# Designing a minibinder for an Aeromicrobium PKD domain-containing protein

Target sequence: MSNPNYRCALPSDFGDDPAQPVADEPEAPRVTPGRVLTAVREIGLPRLRLSVQPGGETLVNLDTILHTQEPDFARSISLLGSSVELEASPTTYTWHHGDGTSQRTTTPGAPYPRKDVVHRYERPSSRVTLRVDATYQVRFRVDGGPWQTLADTITATGPGTTIAVREARPVLTAP

Starting binder: RKIEFRLSKEDIEKKPEEVKAEFYFENDGFSRQYLSGFRDEIIELLEEEEKKNPKEYYPVTLEIF

Here is the predicted structure of the unmutated complex.
């Protein structure tokens, strides 16, 4: 029951007796994916600081190494009277090199001597501004219920890091 | 400005992170990274110099401009 009607404006209880016109309506979920998305945007997902090697300057045609820290975001919040657990996982790192090019990876790079993420500049410049943007998949659960994944990913733009690009050549020096 | 290295013939054949070369300024990874970026050019210089003046090690300068 299977009871006769669940009446639209009235909560209902289970039973044959129409003397119970006030039935408990199923509560509509107050926490929706859209409200979670808004809350996550207000909190702000981690903005990743780019590490560049060499630091301060690099050289034309040198493998300039890029890396960042893998973000860690898990948070419990209160939203509309419910406890909401949030977890964000990076799906993509977008590396902006400051020369009009970019690249995407699924890893956060690694410091020298690894070359997981590198870029070679083809022209000298007194200033290029680099950044790494993280794109996150977010999942949440309400009051210990099943995990749900937001349909939209969220991109957090990283702060810029400025370096110079110089030219170089090797020469032998006399003793 | 300049970055100076001292390289042996043996150093030319190693991976940059395995090189025991002396650096005129203290390295924290930058000097080895620069060496790796110019390895082929440095090899050419050292092979030509070895033909003329064989040495135990060669002073190489990376001129930055």
């Amino acid at each position: 029951m299977s009871n006769p009607n669940y009446r639209c404006a009235l909560p209902s209880d289970f039973g044959d007796d129409p003397a119970q016109p006030v039935a408990d309506e199923p509560e509509a979920p107050r926490v929706t994916p859209g409200r979670v998305l808004t809350a996550v945007r207000e909190i702000g997902l981690p903005r990743l600081r780019l590490s560049v090697q060499p630091g301060g300057e690099t050289l034309v045609n040198l493998d300039t190494i890029l890396h960042t820290q893998e973000p860690d975001f898990a948070r419990s919040i209160s939203l509309l009277g419910s406890s909401v657990e949030l977890e964000a996982s990076p799906t993509t790192y977008t590396w902006h090199h400051g020369d009009g090019t970019s690249q995407r990876t699924t890893t956060p790079g690694a410091p020298y001597p690894r070359k997981d993420v590198v870029h070679r500049y083809e022209r000298p410049s007194s200033r290029v501004t680099l950044r790494v943007d993280a794109t996150y998949q977010v999942r949440f659960r309400v009051d210990g219920g099943p995990w749900q994944t937001l349909a939209d990913t969220i991109t957090a733009t990283g702060p810029g890091t400025t370096i110079a690009v110089r030219e170089a050549r090797p020469v032998l020096t006399a003793p | 400005r300049k970055i100076e290295f001292r390289l042996s013939k043996e150093d030319i054949e190693k991976k940059p992170e395995e090189v025991k070369a002396e650096f005129y300024f203290e390295n924290d990874g930058f000097s080895r990274q620069y060496l790796s970026g110019f390895r082929d050019e440095i090899i050419e210089l050292l092979e030509e110099e070895e033909k003329k003046n064989p040495k135990e090690y060669y002073p190489v300068t990376l001129e930055i401009f």

All structures and binding effects described here are computed predictions, plausible but never measured.

## Candidate 1

What does Q33E/L62Y/E63K do to the starting binder?

It ranks worse and has no reliable bound model. The binder's Q33 had hydrogen-bonded to the backbone of target Q53 and D63, while its L62 lay against target A168, R169 and P170. Binder E63 had formed a salt bridge with target R169, so lysine there may bring repulsion, though any of the replacements could be responsible.

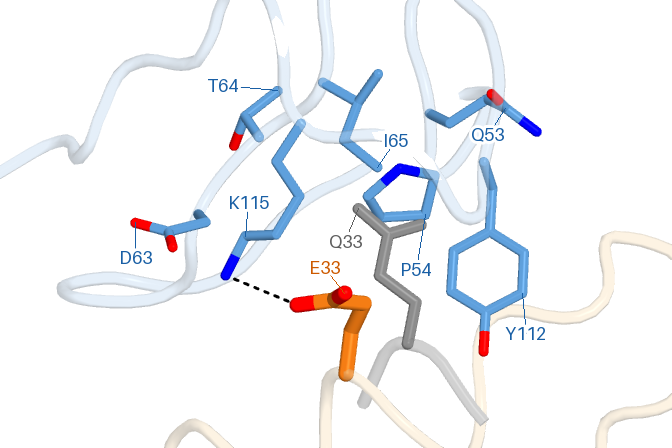
Q33E near target Q53, D63 and Y112, with the old side chain gray, the new one orange and the target's residues blue. These views use one predicted model apiece and draw its polar contacts as dashes; the discussion ignores those that don't recur across predictions.

## Candidate 2

How does the starting binder respond to F30L/Q33M/Y34M/E49R in its second helix?

Predicted binding is reduced, and the binder cannot be placed with confidence. Its F30, Q33 and Y34 had all touched target P54, and its E49 had reached target L172. Losing the aromatic rings may leave the surface around P54 poorly covered, but the individual effects cannot be separated.

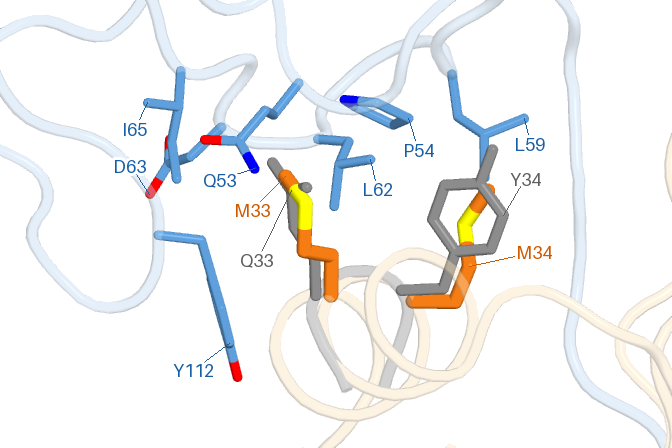
Q33M/Y34M near target Q53, P54, L59 and Y112.

## Candidate 3

What follows from P59N in the binder's second strand?

It is predicted to be beneficial and becomes the best design so far. Like proline, the asparagine pairs with target T173 through a backbone hydrogen bond, but its packing contact shifts from T173 to P175. Proline restricts backbone geometry and lacks an amide hydrogen, so removing it may let the strand settle more comfortably along the target.

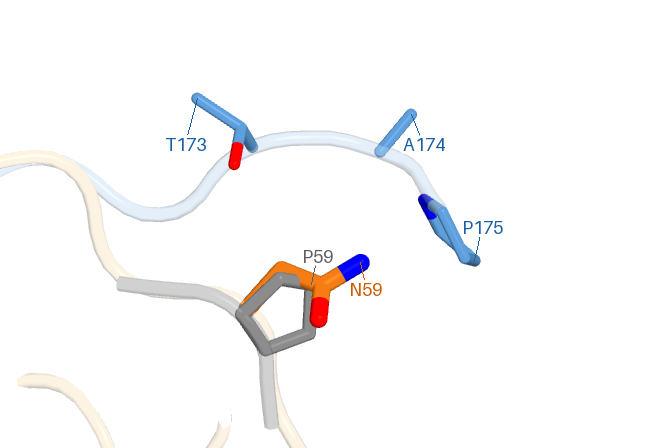
P59N beside target T173, A174 and P175.

## Candidate 4

With N59 in place, what is the effect of I42Q in the binder's second helix?

The candidate ranks far worse, with no dependable binding arrangement. Isoleucine had rested against the nonpolar ring of target P170. Glutamine brings an amide that needs hydrogen-bond partners, which that ring cannot supply, so the result suggests that this position needs a hydrophobic side chain.

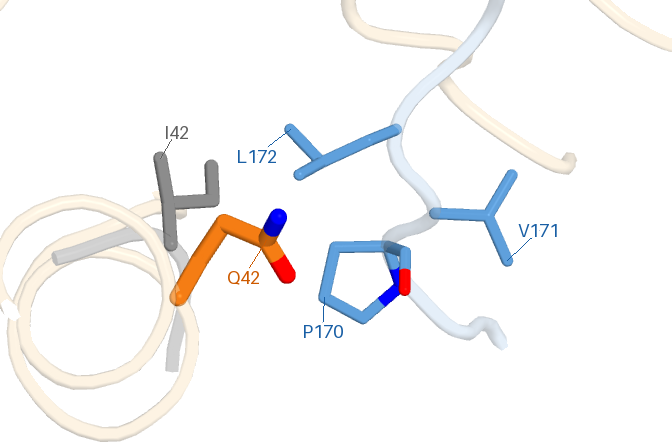
I42Q near target P170, V171 and L172, with the variant laid onto the earlier design's pose.

## Candidate 5

How do the larger rings of Y34W/F38Y/L62F fare?

Together they are predicted to be deleterious. Binder W34 still touches target L59 and L62 but loses P54. Binder Y38 gains a hydrogen bond to the backbone of target V60 while leaving P170, and binder F62 loses target R169. The salt bridge from binder R1 to target E57 also disappears, suggesting that the extra bulk shifts the fit.

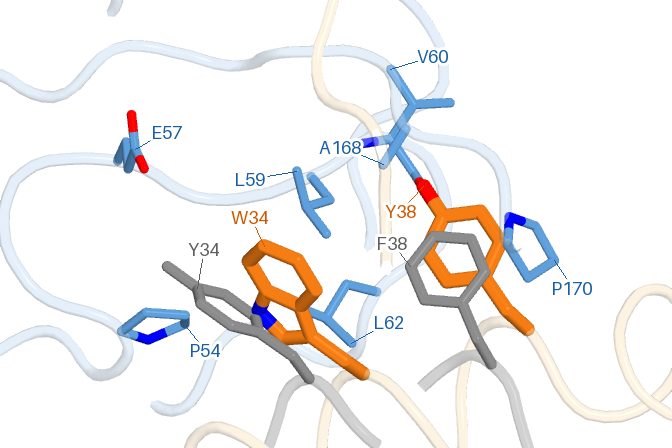
F38Y/Y34W among target P54, L59, V60, L62 and P170.

## Candidate 6

Where does F38V/L45F/K55Y/N59S rank against the best design so far?

It ranks worse. Binder Y55 newly reaches target P175, S59 adds hydrogen bonds to target A174, and F45 keeps leucine's partners. However, binder V38 only grazes target L59, where phenylalanine had spanned L59, A168 and P170, and binder I42 loses P170. The gains at the edge probably cannot offset a poorly filled hydrophobic center.

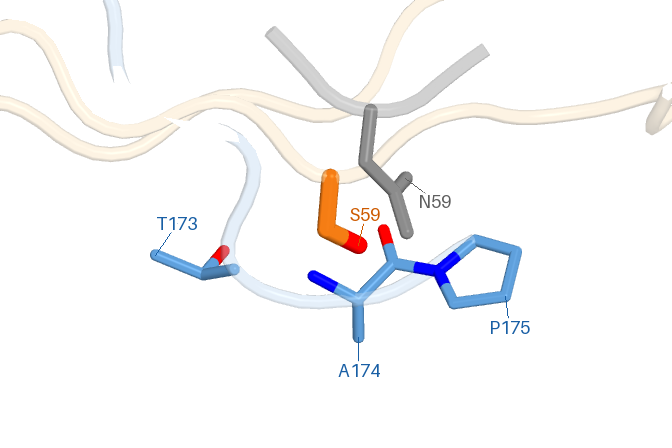
N59S beside target T173, A174 and P175.

## Candidate 7

What happens with E41F, in the binder's helix next to target P170?

Predicted binding is reduced. Glutamate had lain against P170, presumably through its methylene groups, whereas phenylalanine hardly reaches it. Binder E17 picks up a contact with target P113, yet the candidate still falls behind. A flexible side chain may suit this spot better than a rigid ring.

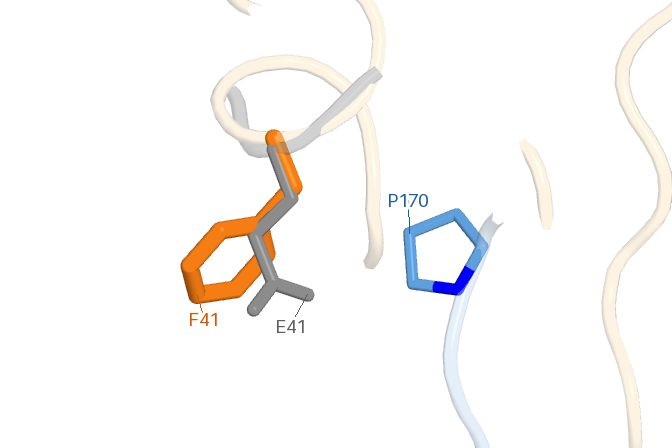
E41F beside target P170.

## Candidate 8

What is the outcome of R1L/V60Q/E63Y in the binder's strands?

It is predicted to be strongly deleterious, and no convincing complex emerges. Leucine and tyrosine cannot reproduce the salt bridges from binder R1 to target E57 and from binder E63 to target R169. Binder V60 had only brushed target P170 through T173. Lost charge pairing is a plausible cause, although no replacement is tested alone.

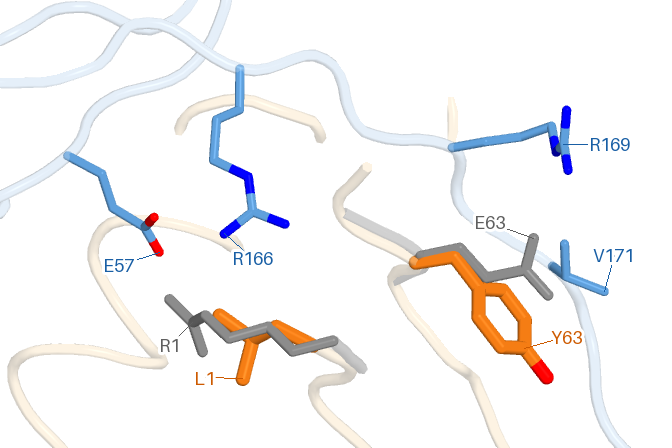
E63Y/R1L near target E57, R166, R169 and V171.

## Candidate 9

How does Y34T/G37I/F38L/V60I, which redistributes side-chain bulk, compare?

It ranks worse. Binder I37 and I60 make firmer contact with target L62 and P170, respectively. But binder T34 keeps only target L59, binder L38 keeps only target A168, and binder Q33 lets go of target Q53. Added aliphatic bulk nearby does not appear to substitute for the broad aromatic rings.

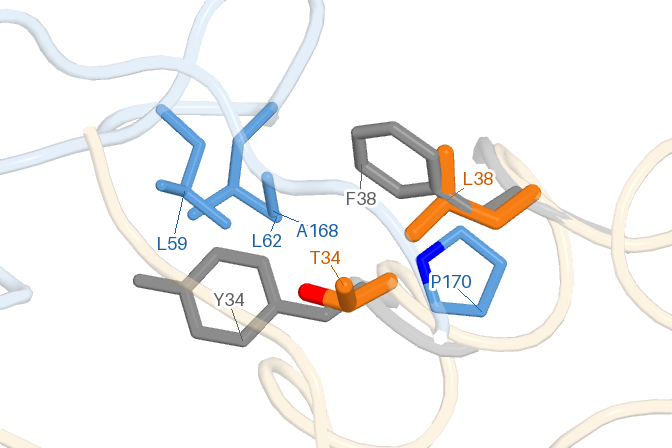
Y34T/F38L near target L59, L62, A168 and P170, with the old binder laid onto the new pose.

## Candidate 10

What does Y34H do on its own?

This replacement is predicted to be deleterious. Histidine retains tyrosine's contacts with target P54 and L59 but no longer reaches target L62. The binder's own L62 also loses target A168 and R169. A smaller, more polar ring probably covers this hydrophobic patch less well.

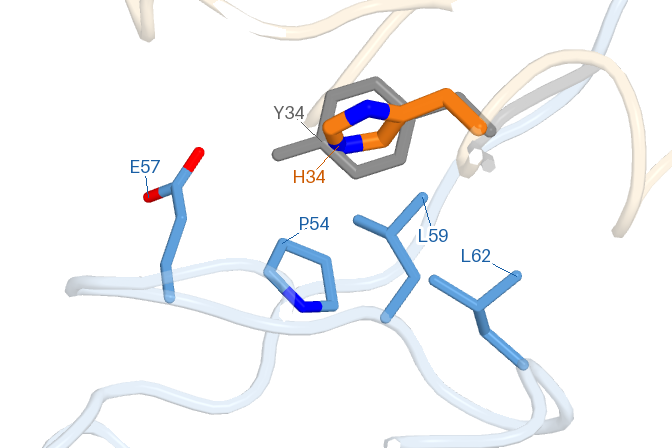
Y34H among target P54, E57, L59 and L62.

## Candidate 11

What comes of F30M/R32K/F65L?

Predicted binding is essentially unchanged, and the replacements are not kept. Binder L65 preserves phenylalanine's contacts with target E167, A168 and R169 and adds a backbone hydrogen bond to R166. Binder M30 trades target G55 for Y112, while binder K32 drifts from Y112 and binder Q33 loses target Q53 and P54. Gains and losses may cancel, and position 65 seems not to require a ring.

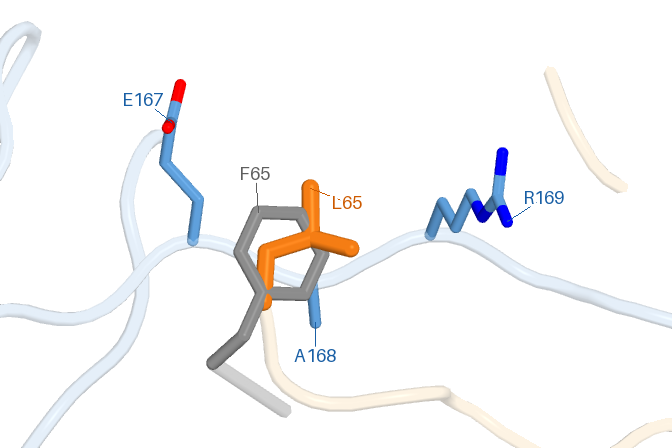
F65L beside target E167, A168 and R169.

## Candidate 12

How does the binder handle L46F/E49D/L62E/F65Y?

It ranks far worse, and its position on the target is uncertain. Binder L46 had skimmed target L172, E49 had rested on it, and F65 had covered target E167 through R169. The likeliest culprit is L62E, which puts a charge where leucine met target A168, R169 and P170, but the other replacements may contribute.

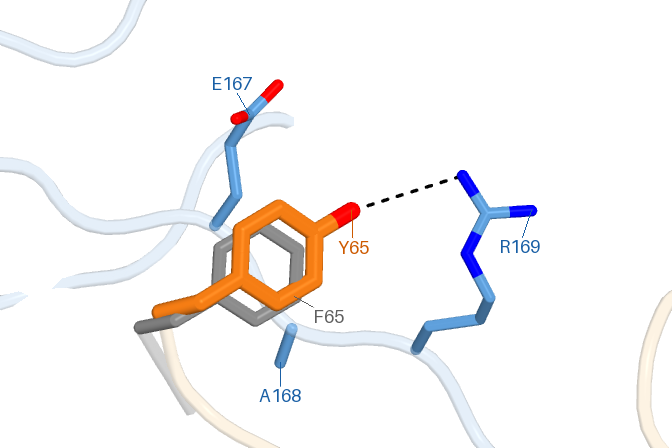
F65Y beside target E167, A168 and R169.

## Candidate 13

What is predicted for R32K/Y34F/F38N/I42L?

Predicted binding is greatly reduced, with no trustworthy model of the complex. Binder R32, Y34 and I42 had contacted target Y112, the P54 patch and P170, respectively, and their replacements are chemically conservative. F38N instead puts a small amide where a ring met target L59, A168 and P170, making it the leading suspect without clearing the others.

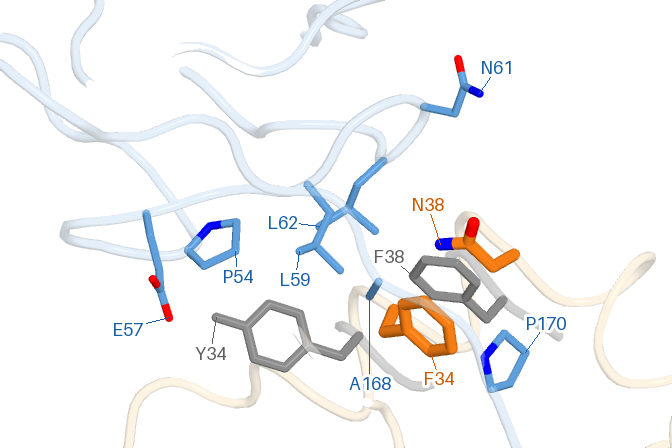
Y34F/F38N near target P54, L59, L62, A168 and P170.

## Candidate 14

How does Q33N/S36A/E41K/K55F affect the ranking?

It is predicted to be neutral and is not carried forward. Binder N33 keeps the hydrogen bond to the backbone of target D63, gives up Q53 and P54, and gains hydrogen bonds to Y112 and K115. Neither A36 nor F55 of the binder engages the target consistently. Binder K41 touches target P170 as glutamate did, suggesting that flexibility matters more than charge there.

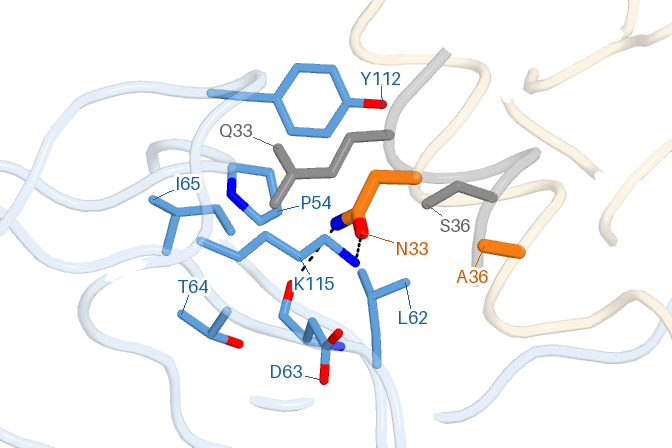
Q33N/S36A near target P54, D63, Y112 and K115.

## Candidate 15

What about I42T, which keeps isoleucine's branching in a smaller side chain?

It ranks worse. Threonine makes only marginal contact with target P170, and although binder L46 gains target L172, binder N59 loses target P175. Together with the result for I42Q, this suggests that binder position 42 needs both reach and nonpolar character.

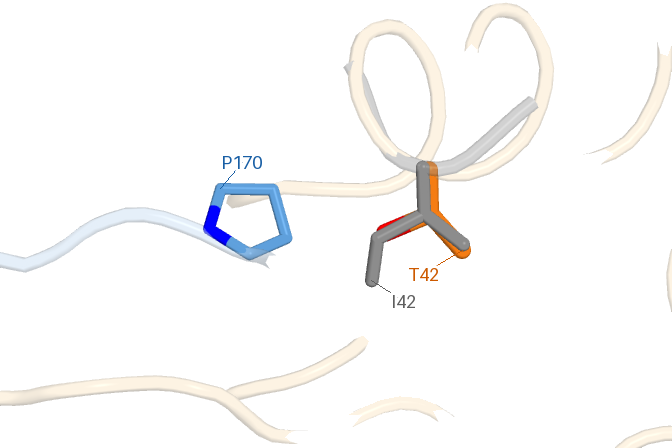
I42T beside target P170.

## Candidate 16

What does G29Q/F30N/Q33M/S36E do along the binder's second helix?

Predicted binding is improved, making this the best design so far. Binder Q29 hydrogen-bonds to target Q53 and touches Y112, while N30 keeps target P54 and bonds to the backbone of G55. Binder M33 gives up glutamine's hydrogen bonds but adds target I65 to its nonpolar contacts. Binder E36 hydrogen-bonds to target Y112, and binder Y34 to target E57.

The pattern suggests a hydrophobic contact surrounded by well-matched polar groups. Q33M also appears in candidate 2, which ranks worse, so the credit belongs to the combination.

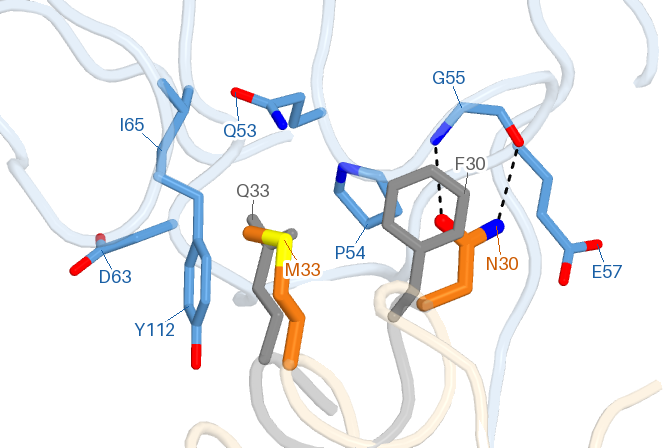
Q33M/F30N among target Q53, P54, G55, I65 and Y112.

## Candidate 17

Building on candidate 16, how does N30Y/F38L/V60W/T61Y perform?

It is predicted to be deleterious. Binder Y30 adds target Q53, and W60 spreads over target P170, V171 and L172. Binder Y61 keeps the backbone pairing with target V171 but loses threonine's hydrogen bond to T173. Meanwhile, binder L38 scarcely meets target L59 and A168 and leaves P170. As in candidate 9, contacts elsewhere do not seem to compensate for losing F38.

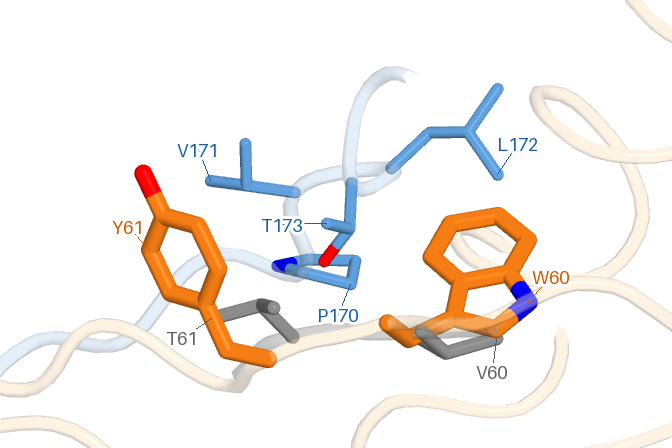
T61Y/V60W along target P170, V171, L172 and T173.

## Candidate 18

What results from adding F23K/L46I/L62I to candidate 16?

It ranks better, and all three replacements are kept. Binder position 23 has no lasting target contact before or after, and both isoleucines touch the target more lightly than the leucines did. Binder F38 exchanges target L59 for R169, while binder L45 and Y58 gain target V171 and L172, respectively. These contacts do not clearly explain the gain, though isoleucine's preference for strands could help at position 62.

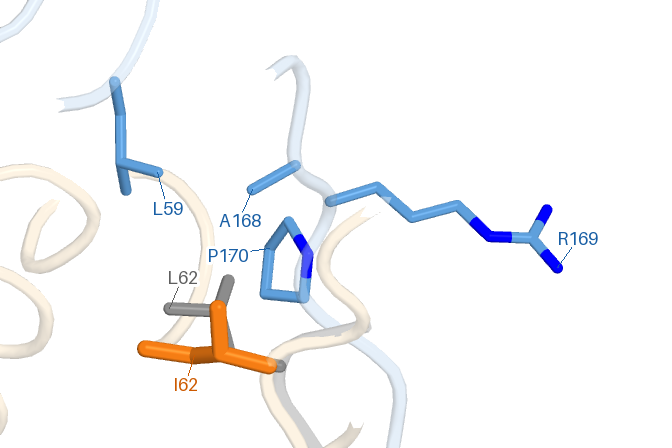
L62I near target L59, A168, R169 and P170.

## What the predictions favor

Candidate 18 is the best design overall. It combines P59N, G29Q/F30N/Q33M/S36E and F23K/L46I/L62I, ranks far better than the start and has a confidently predicted interface.

Final binder: RKIEFRLSKEDIEKKPEEVKAEKYFENDQNSRMYLEGFRDEIIELIEEEEKKNPKEYYNVTIEIF

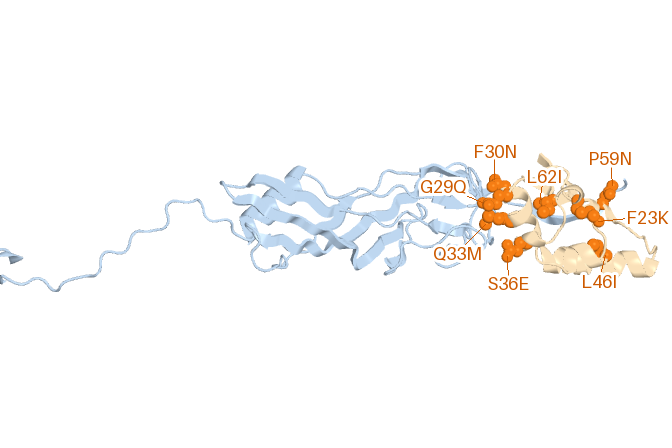
The whole final complex, with the target pale blue, the binder pale orange and the side chains that differ from the start as orange spheres.

The predictions favor a binder strand that runs along the target's C-terminal segment, with binder N59, T61, E63 and F65 pairing through their backbones with target T173, V171, R169 and E167. Asparagine is preferred to proline at position 59, and position 62 appears to suit an aliphatic side chain. The salt bridges from binder E63 to target R169 and from binder R1 to target E57 look worth keeping, though neither is tested alone.

The binder's helix supplies the hydrophobic center: Y34 against target P54, L59 and L62, F38 and I42 against P170, and L45 across P170 to L172. Every candidate that replaces Y34, F38 or I42 ranks worse, although F38 is only changed in combination. Near target Q53 and Y112, the favored set is binder M33 flanked by polar Q29, N30 and E36, the last forming a salt bridge with target K115 in the final model.

The predictions argue against small or more polar side chains in the hydrophobic center, a charge or ring at binder position 62, and a ring at position 41. New contacts around the edge do not appear to repay a weakened center.